# Designing a nanobody against an archaeal Lrp/AsnC family regulator

The target was an Lrp/AsnC family transcriptional regulator from a Thermoprotei archaeon.

Target sequence: MVEAYIHIRVETGKGPEVIKQLRALPEVKEVHPVTGPYDIIAKIEVTNTKALTELLVTKMHKIEGIRDTTTSIILD

Starting nanobody, numbered sequentially rather than by an antibody scheme: EVQLVESGGGLVQAGESLRLSCAASGSDLDYSYVGWYRQPPGKQREGVAAIDPDGTTEYAESVKGRFAISKANAKNTVYLQMNSLRPEDTAVYYCKVMDILATYWGQGTQVTVSS

Predicted starting complex, target first:
């Protein structure tokens, strides 16, 4: 089981649509708009690093409006 | 440290071709999404072409049949072949790499297509 936070920056005006699409993904457990240098934080759970790669590299890039991502893998 | 270096841009006439390259270091493109994006003058950056780790490609409707994305995994390099160029293809072209850690962008290369 791999858990991570994904910090997401979105294109101007795309936040609500990106949040909606993120919440539709089964691996995504929480999605919140946030203040600071990123626009959205998502918490994800996947079974292994292969599943993490599939989510981030294959599924999330299909969500229109995501500009940048940074992954923080939970270590405890 | 991940570095992306684009090259191959320039000034060409409408109908001509260019090949852009994006050489990556610090990230293995076998396990990454790679996309080409462009920013036309005065407009927002838009997606052009992408290739997934399994080799599946996607294209913006405006470039289908004219542009082709490919990877040379031995060189850790992605290419964008741009044929039948039009003035509306004028833009700064960026490569984008997304791996499990982050999204990375190149510095951009200018493509200018004159009529």
């Amino acid at each position: 089981m791999v858990e991570a936070y994904i910090h997401i920056r979105v294109e101007t005006g795309k936040g609500p649509e990106v949040i909606k699409q993120l919440r539709a993904l089964p691996e995504v457990k929480e999605v919140h708009p946030v203040t600071g240098p990123y626009d959205i934080i998502a918490k994800i759970e996947v079974t292994n690093t292969k599943a993490l790669t599939e989510l981030l590299v294959t599924k999330m890039h299909k969500i229109e409006g995501i500009r940048d991502t940074t992954t923080s893998i939970i270590l405890d | 440290e991940v570095q992306l270096v684009e090259s191959g841009g320039g000034l060409v006439q409408a109908g001509e071709s260019l090949r852009l390259s994006c050489a990556a270091s610090g990230s293995d493109l076998d396990y990454s999404y790679v996309g080409w994006y462009r920013q036309p003058p005065g407009k927002q950056r838009e997606g052009v072409a992408a290739i997934d780790p399994d080799g599946t490609t996607e294209y913006a409707e405006s470039v289908k049949g004219r542009f082709a994305i490919s990877k040379a995994n031995a060189k850790n390099t992605v290419y964008l072949q741009m044929n039948s160029l039009r003035p509306e293809d004028t833009a700064v072209y960026y490569c984008k790499v997304m791996d499990i850690l982050a999204t990375y962008w190149g510095q951009g290369t200018q493509v200018t297509v004159s009529s």

Every structure and outcome described here was predicted by a model, not measured in an experiment.

## Y33D + T103I

The binder's Tyr33, in CDR1, rested against the target's helical Val57 and His61. Thr103, in CDR3, lay against target Asp68 and hydrogen-bonded to Thr69 through both backbone and side chain.

The swaps were predicted to weaken binding, and the variant could not be placed reliably. Burying a charge near Val57 or losing the threonine hydroxyl may have been costly.

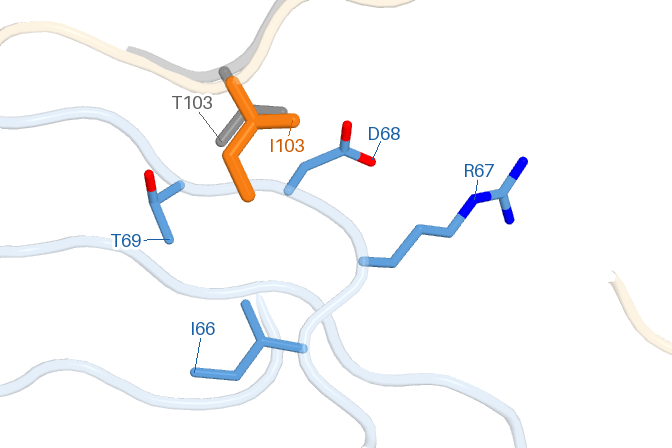
T103I beside target Ile66, Arg67, Asp68 and Thr69, with the old side chain gray, the new one orange and target residues blue. Dashes in these pictures mark polar contacts in a single prediction; a bond that most other predictions lack is treated as absent in the text.

## Y33N + L101F

Tyr33 was replaced again, along with CDR3's Leu101, whose backbone paired with that of target Thr71.

By the model, this variant was far more likely to bind, and it became the best design so far. Asn33 hydrogen-bonded to His61 and the Val57 backbone, while Phe101 kept the pairing. The binder's Asp52 traded its bond to His61 for a salt bridge with Lys62, and its Lys96 bonded to the target's Arg67 backbone. These polar links plausibly helped, though neither swap could be credited alone.

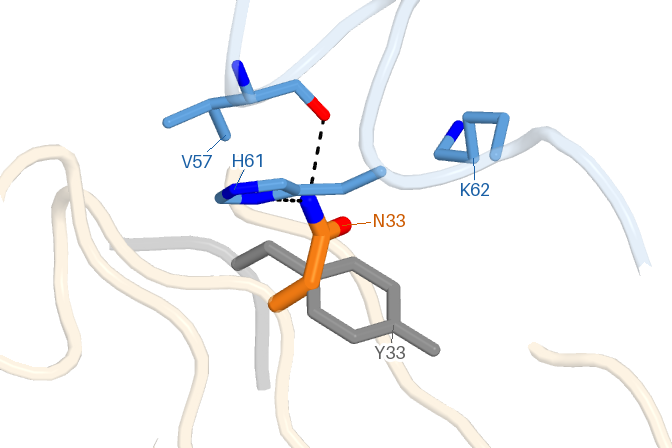
Y33N beside target Val57, His61 and Lys62.

## N33S + F101L

Asn33 bonded to target Val57 and His61, and Phe101 paired with Thr71.

Predicted binding weakened sharply. Leu101 kept the pairing and Ser33 still bonded to the Val57 backbone, but it only leaned on His61. Despite new contacts elsewhere, the Asp52–Lys62 and Lys96–Arg67 links disappeared. Serine may have been too short to bond to His61, or the phenylalanine may have mattered in ways the contacts did not show.

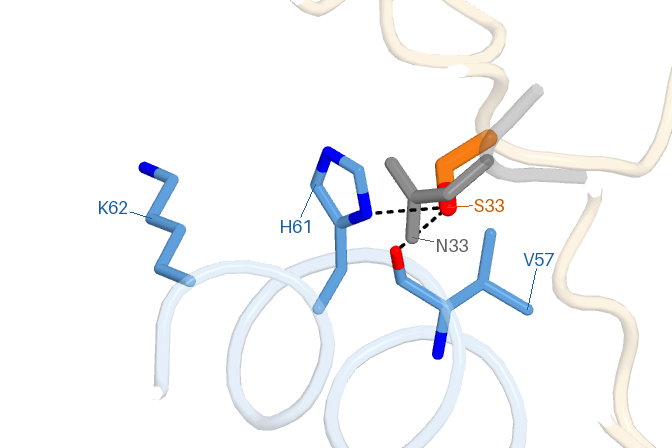
N33S beside target Val57, His61 and Lys62.

## S32E + D99F

The binder's Ser32, in CDR1, had no consistent target contact, and Asp99, in CDR3, only grazed His61.

This pair made binding much less likely in the model, which found no dependable arrangement for the complex. The old contacts did not explain this, but larger side chains might have disturbed the loops.

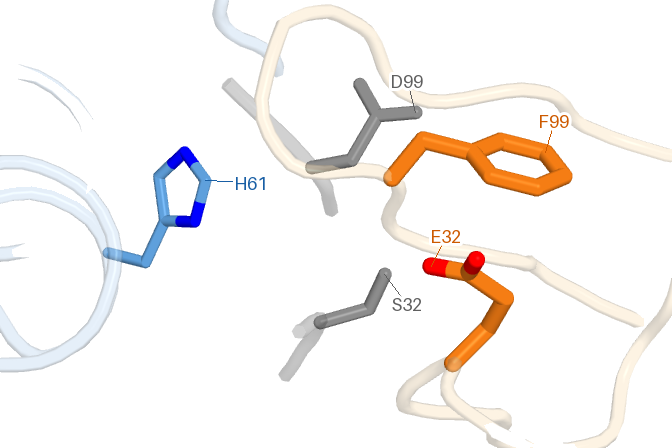
D99F and S32E, shown with target His61.

## P53S + A102N

Pro53, in CDR2, sat against target Val57, while Ala102, in CDR3, brushed Thr69 and Thr70.

The variant was less likely to bind, by the model. Asn102 gained a hydrogen bond to Thr70, but Ser53 scarcely reached Val57. Losing proline's nonpolar contact and rigidity may have outweighed the new bond.

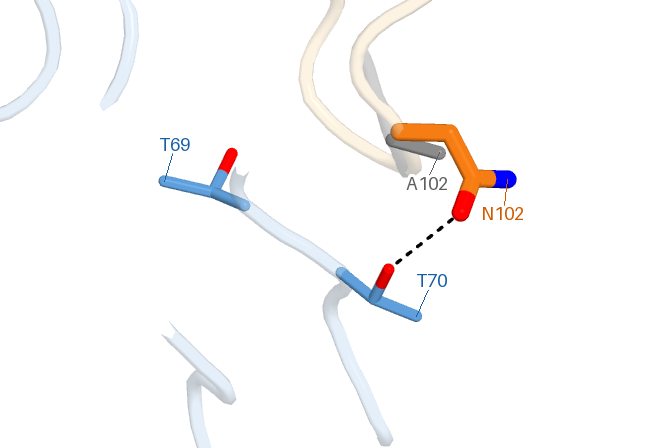
A102N beside target Thr69 and Thr70.

## Y31D + F101Y

CDR1's Tyr31 made slight contact with target Val57, and Phe101 paired with Thr71.

Weaker binding was predicted. Both replacements kept those contacts, and the binder's Glu58 gained a bond to His61. However, Asn33 lost its bond to Val57, and the Asp52–Lys62 and Lys96–Arg67 links broke. The added charge or hydroxyl perhaps shifted how the nanobody sat.

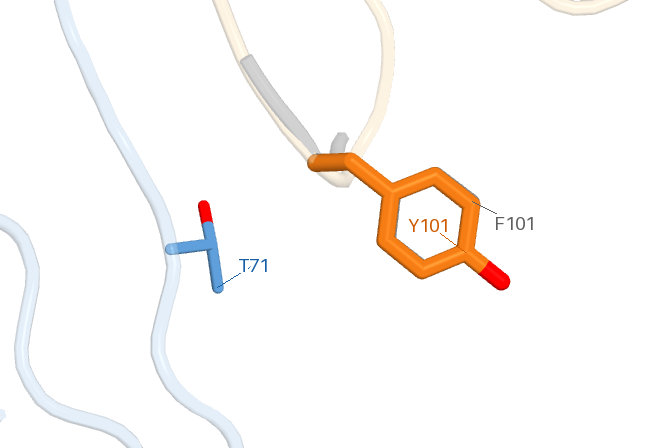
F101Y beside target Thr71.

## F101N + T103V

Both binder residues ran along the target's strand, Phe101 pairing with Thr71 and Thr103 with Thr69.

The model predicted a large loss of binding and gave no trustworthy placement. Valine resembles threonine in shape but lacks the hydroxyl that had bonded to the Thr69 backbone. Both variants without that hydroxyl fared poorly, suggesting it mattered, although each carried another swap.

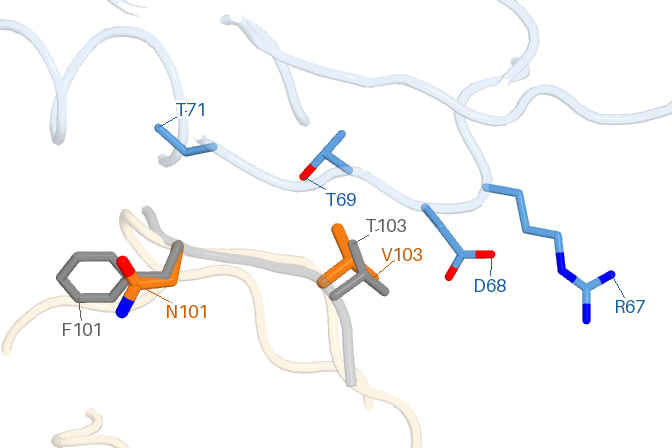
T103V and F101N beside target Arg67, Asp68, Thr69 and Thr71.

## D52T + P53V

In CDR2, Asp52 formed the salt bridge with target Lys62, and Pro53 touched Val57.

Together the swaps lowered the modelled likelihood of binding. Val53 still lay against Val57, and Thr52 met Lys62 without a complementary charge. The binder's Asp54 took over the salt bridge, which apparently did not make up for losing Asp52 or proline's stiffness.

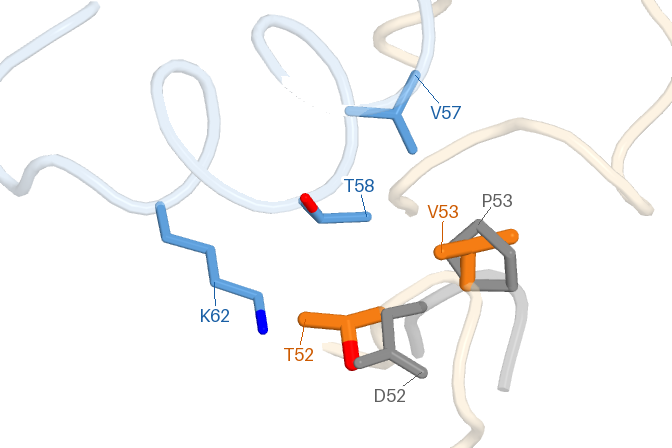
P53V and D52T beside target Val57, Thr58 and Lys62.

## N33Y + A102R

Asn33 hydrogen-bonded to the target's Val57 and His61, and Ala102 lay lightly against Thr69 and Thr70.

This variant was far less likely to bind, according to the model. Tyr33 returned to covering Val57 and His61, and Arg102 rested on Thr70. Asp52 went back to His61, leaving Lys62 to the binder's Glu58, and the Lys96–Arg67 bond vanished. This partial return to the starting arrangement suggested that position 33 shaped the surrounding polar network, though the arginine may also have hurt.

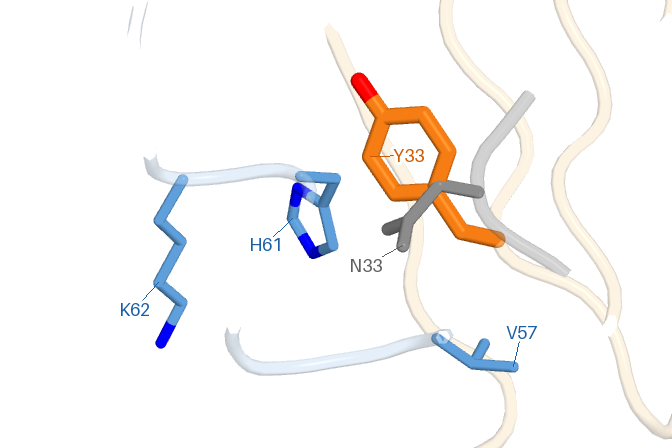
N33Y beside target Val57, His61 and Lys62.

## M98Q + I100Y

In CDR3, Met98 leaned on target His61. Ile100 nestled against Thr53 and Leu56, with its backbone bonded to Thr71.

The swaps were predicted to weaken binding. Gln98 left His61 to bond with Thr69, and Tyr100 kept Thr53 and Thr71 but lost Leu56. The Asn33–Val57, Asp52–Lys62 and Lys96–Arg67 links also went. Aliphatic side chains probably fitted this helical surface better than an amide and a broad ring.

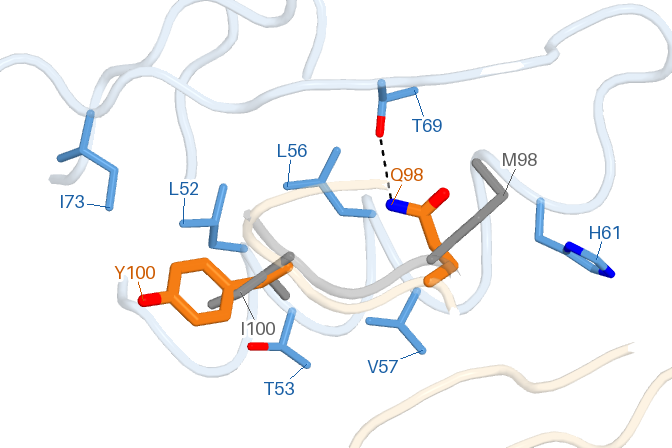
I100Y and M98Q beside target Leu52, Thr53, Leu56, Val57, His61, Thr69 and Ile73.

## M98A + F101Q

Met98, against target His61, was changed together with Phe101, the backbone partner of Thr71.

Binding became less likely, by the model. Ala98 lost His61 and only skimmed Val57. Gln101 added hydrogen bonding to Thr71 and the binder's Glu58 reached Lys62, but the Asn33–Val57 and Lys96–Arg67 bonds were lost. The new polar contacts seemingly could not replace the nonpolar bulk removed.

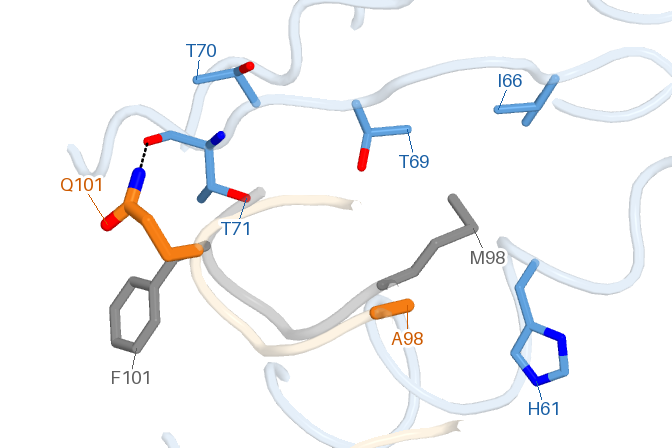
F101Q and M98A beside target His61, Ile66, Thr69, Thr70 and Thr71.

## D52N + P53T

The binder's Asp52 paired with the charge of target Lys62, while Pro53 met Val57.

A steep drop in binding strength was predicted. Asn52 and Thr53 made only glancing contact with the target, and the Lys96–Arg67 bond disappeared. Unlike in the D52T + P53V variant, no replacement salt bridge formed and the close contact with Val57 faded, which may explain the larger setback.

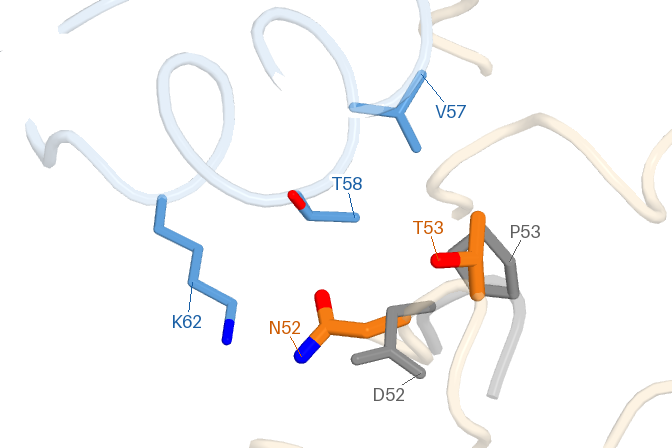
D52N and P53T beside target Val57, Thr58 and Lys62.

## I100N + F101G

Ile100 fitted against target Thr53 and Leu56, and both it and Phe101 bonded to Thr71 through their backbones.

The model rated this variant much less likely to bind and could not settle on a complex. Asparagine probably suited the surface around Leu56 poorly, while glycine may have loosened a backbone that needed to stay extended.

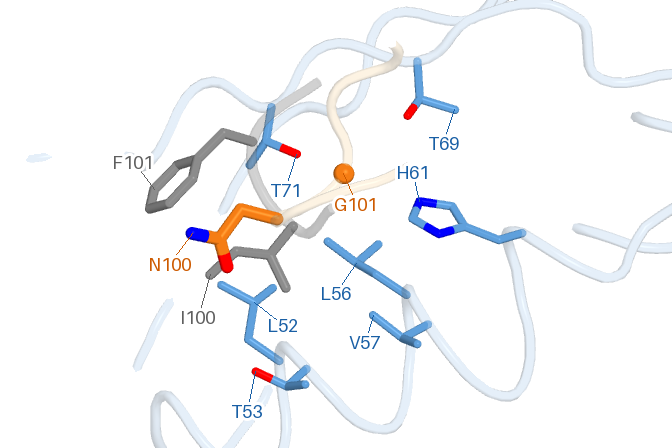
I100N and F101G, laid onto the earlier design's pose, beside target Leu52, Thr53, Leu56, Val57, His61, Thr69 and Thr71.

## S32D + I100P

Ser32 had no lasting hold on the target, whereas Ile100 joined its Thr53, Leu56 and Thr71.

Predicted binding fell greatly, and the nanobody's position was left uncertain. Proline lacks a backbone NH and tends to disrupt strands, so it may have spoiled the pairing around Thr71. An acid at position 32 could also have contributed.

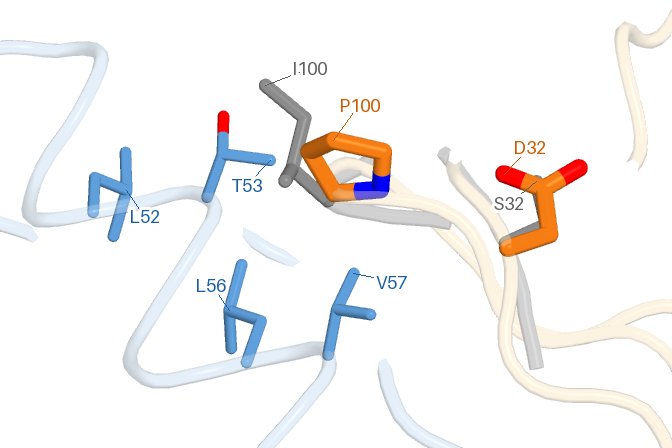
I100P and S32D, shown with target Leu52, Thr53, Leu56 and Val57.

## S32A + D99N

Ser32 stood clear of the target, and Asp99 only just reached His61.

Predicted binding was essentially unchanged, so the swaps were not kept. Ala32 brushed Val57, and Asn99 retained the faint contact with His61. These peripheral positions seemed to tolerate replacements of similar size, at least with no acid at position 32.

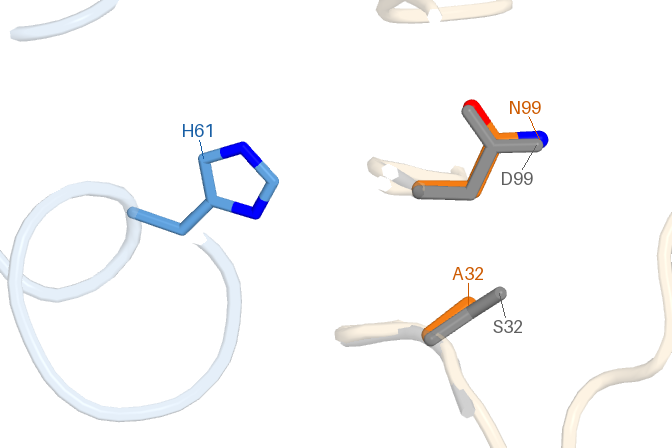
D99N and S32A, shown with target His61.

## Y31H + N33K

In CDR1, Tyr31 grazed target Val57, and Asn33 bonded to His61 and the Val57 backbone.

These swaps were predicted to strengthen binding and were kept. His31 still grazed Val57, while Lys33 bonded to the His61 backbone, where a carbonyl can accept a hydrogen bond from lysine. Elsewhere, the binder's Asp54 joined Asp52 in bridging to Lys62, framework Tyr37 bonded to target Glu11, and Met98 reached Asp68. This wider network plausibly explained the gain, though the swaps were not tested separately.

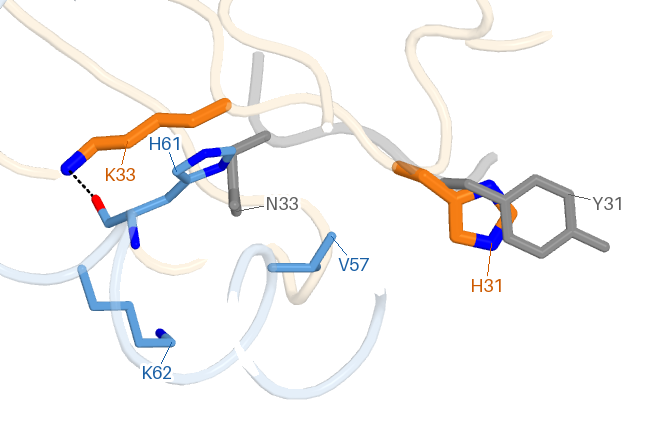
N33K and Y31H beside target Val57, His61 and Lys62.

## The resulting design

The best design overall differed from the start by Y31H + Y33K + L101F. By the model it was far more likely to bind, although confidence in its interface was only moderate.

Final sequence: EVQLVESGGGLVQAGESLRLSCAASGSDLDHSKVGWYRQPPGKQREGVAAIDPDGTTEYAESVKGRFAISKANAKNTVYLQMNSLRPEDTAVYYCKVMDIFATYWGQGTQVTVSS

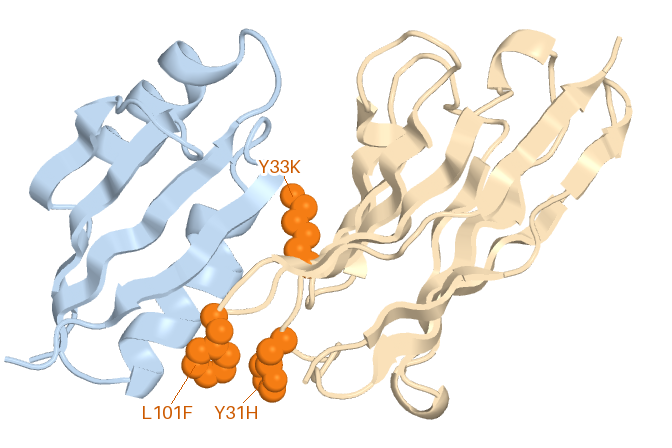
The whole final complex, with the target pale blue, the binder pale orange and side chains that differ from the start as orange spheres.

## What this target wants from a binder

Along the target's strand from Arg67 to Thr71, the predictions favored an extended CDR3 with backbone pairing at positions 101 and 103. The preferred side chains were phenylalanine at 101 and threonine at 103, with Lys96 bonding to the Arg67 backbone. Framework Trp105 and Tyr37 added hydrogen bonds to target Asp68 and Glu11.

On the helical surface, they favored nonpolar contacts from the binder's Ile100 to Thr53 and Leu56, Pro53 to Val57, and Met98 to His61. Position 33 did best with lysine or asparagine bonding to His61, and target Lys62 was best met by aspartates at 52 and 54.

Because swaps came in pairs, individual preferences remained inferences. The predictions argued against neutralizing Asp52, replacing Pro53, Met98 or Ile100, removing the Thr103 hydroxyl, or placing acids at positions 31 to 33. They also disfavored glycine or proline in the strand-pairing stretch, and gaining a hydrogen bond at the expense of established nonpolar contacts.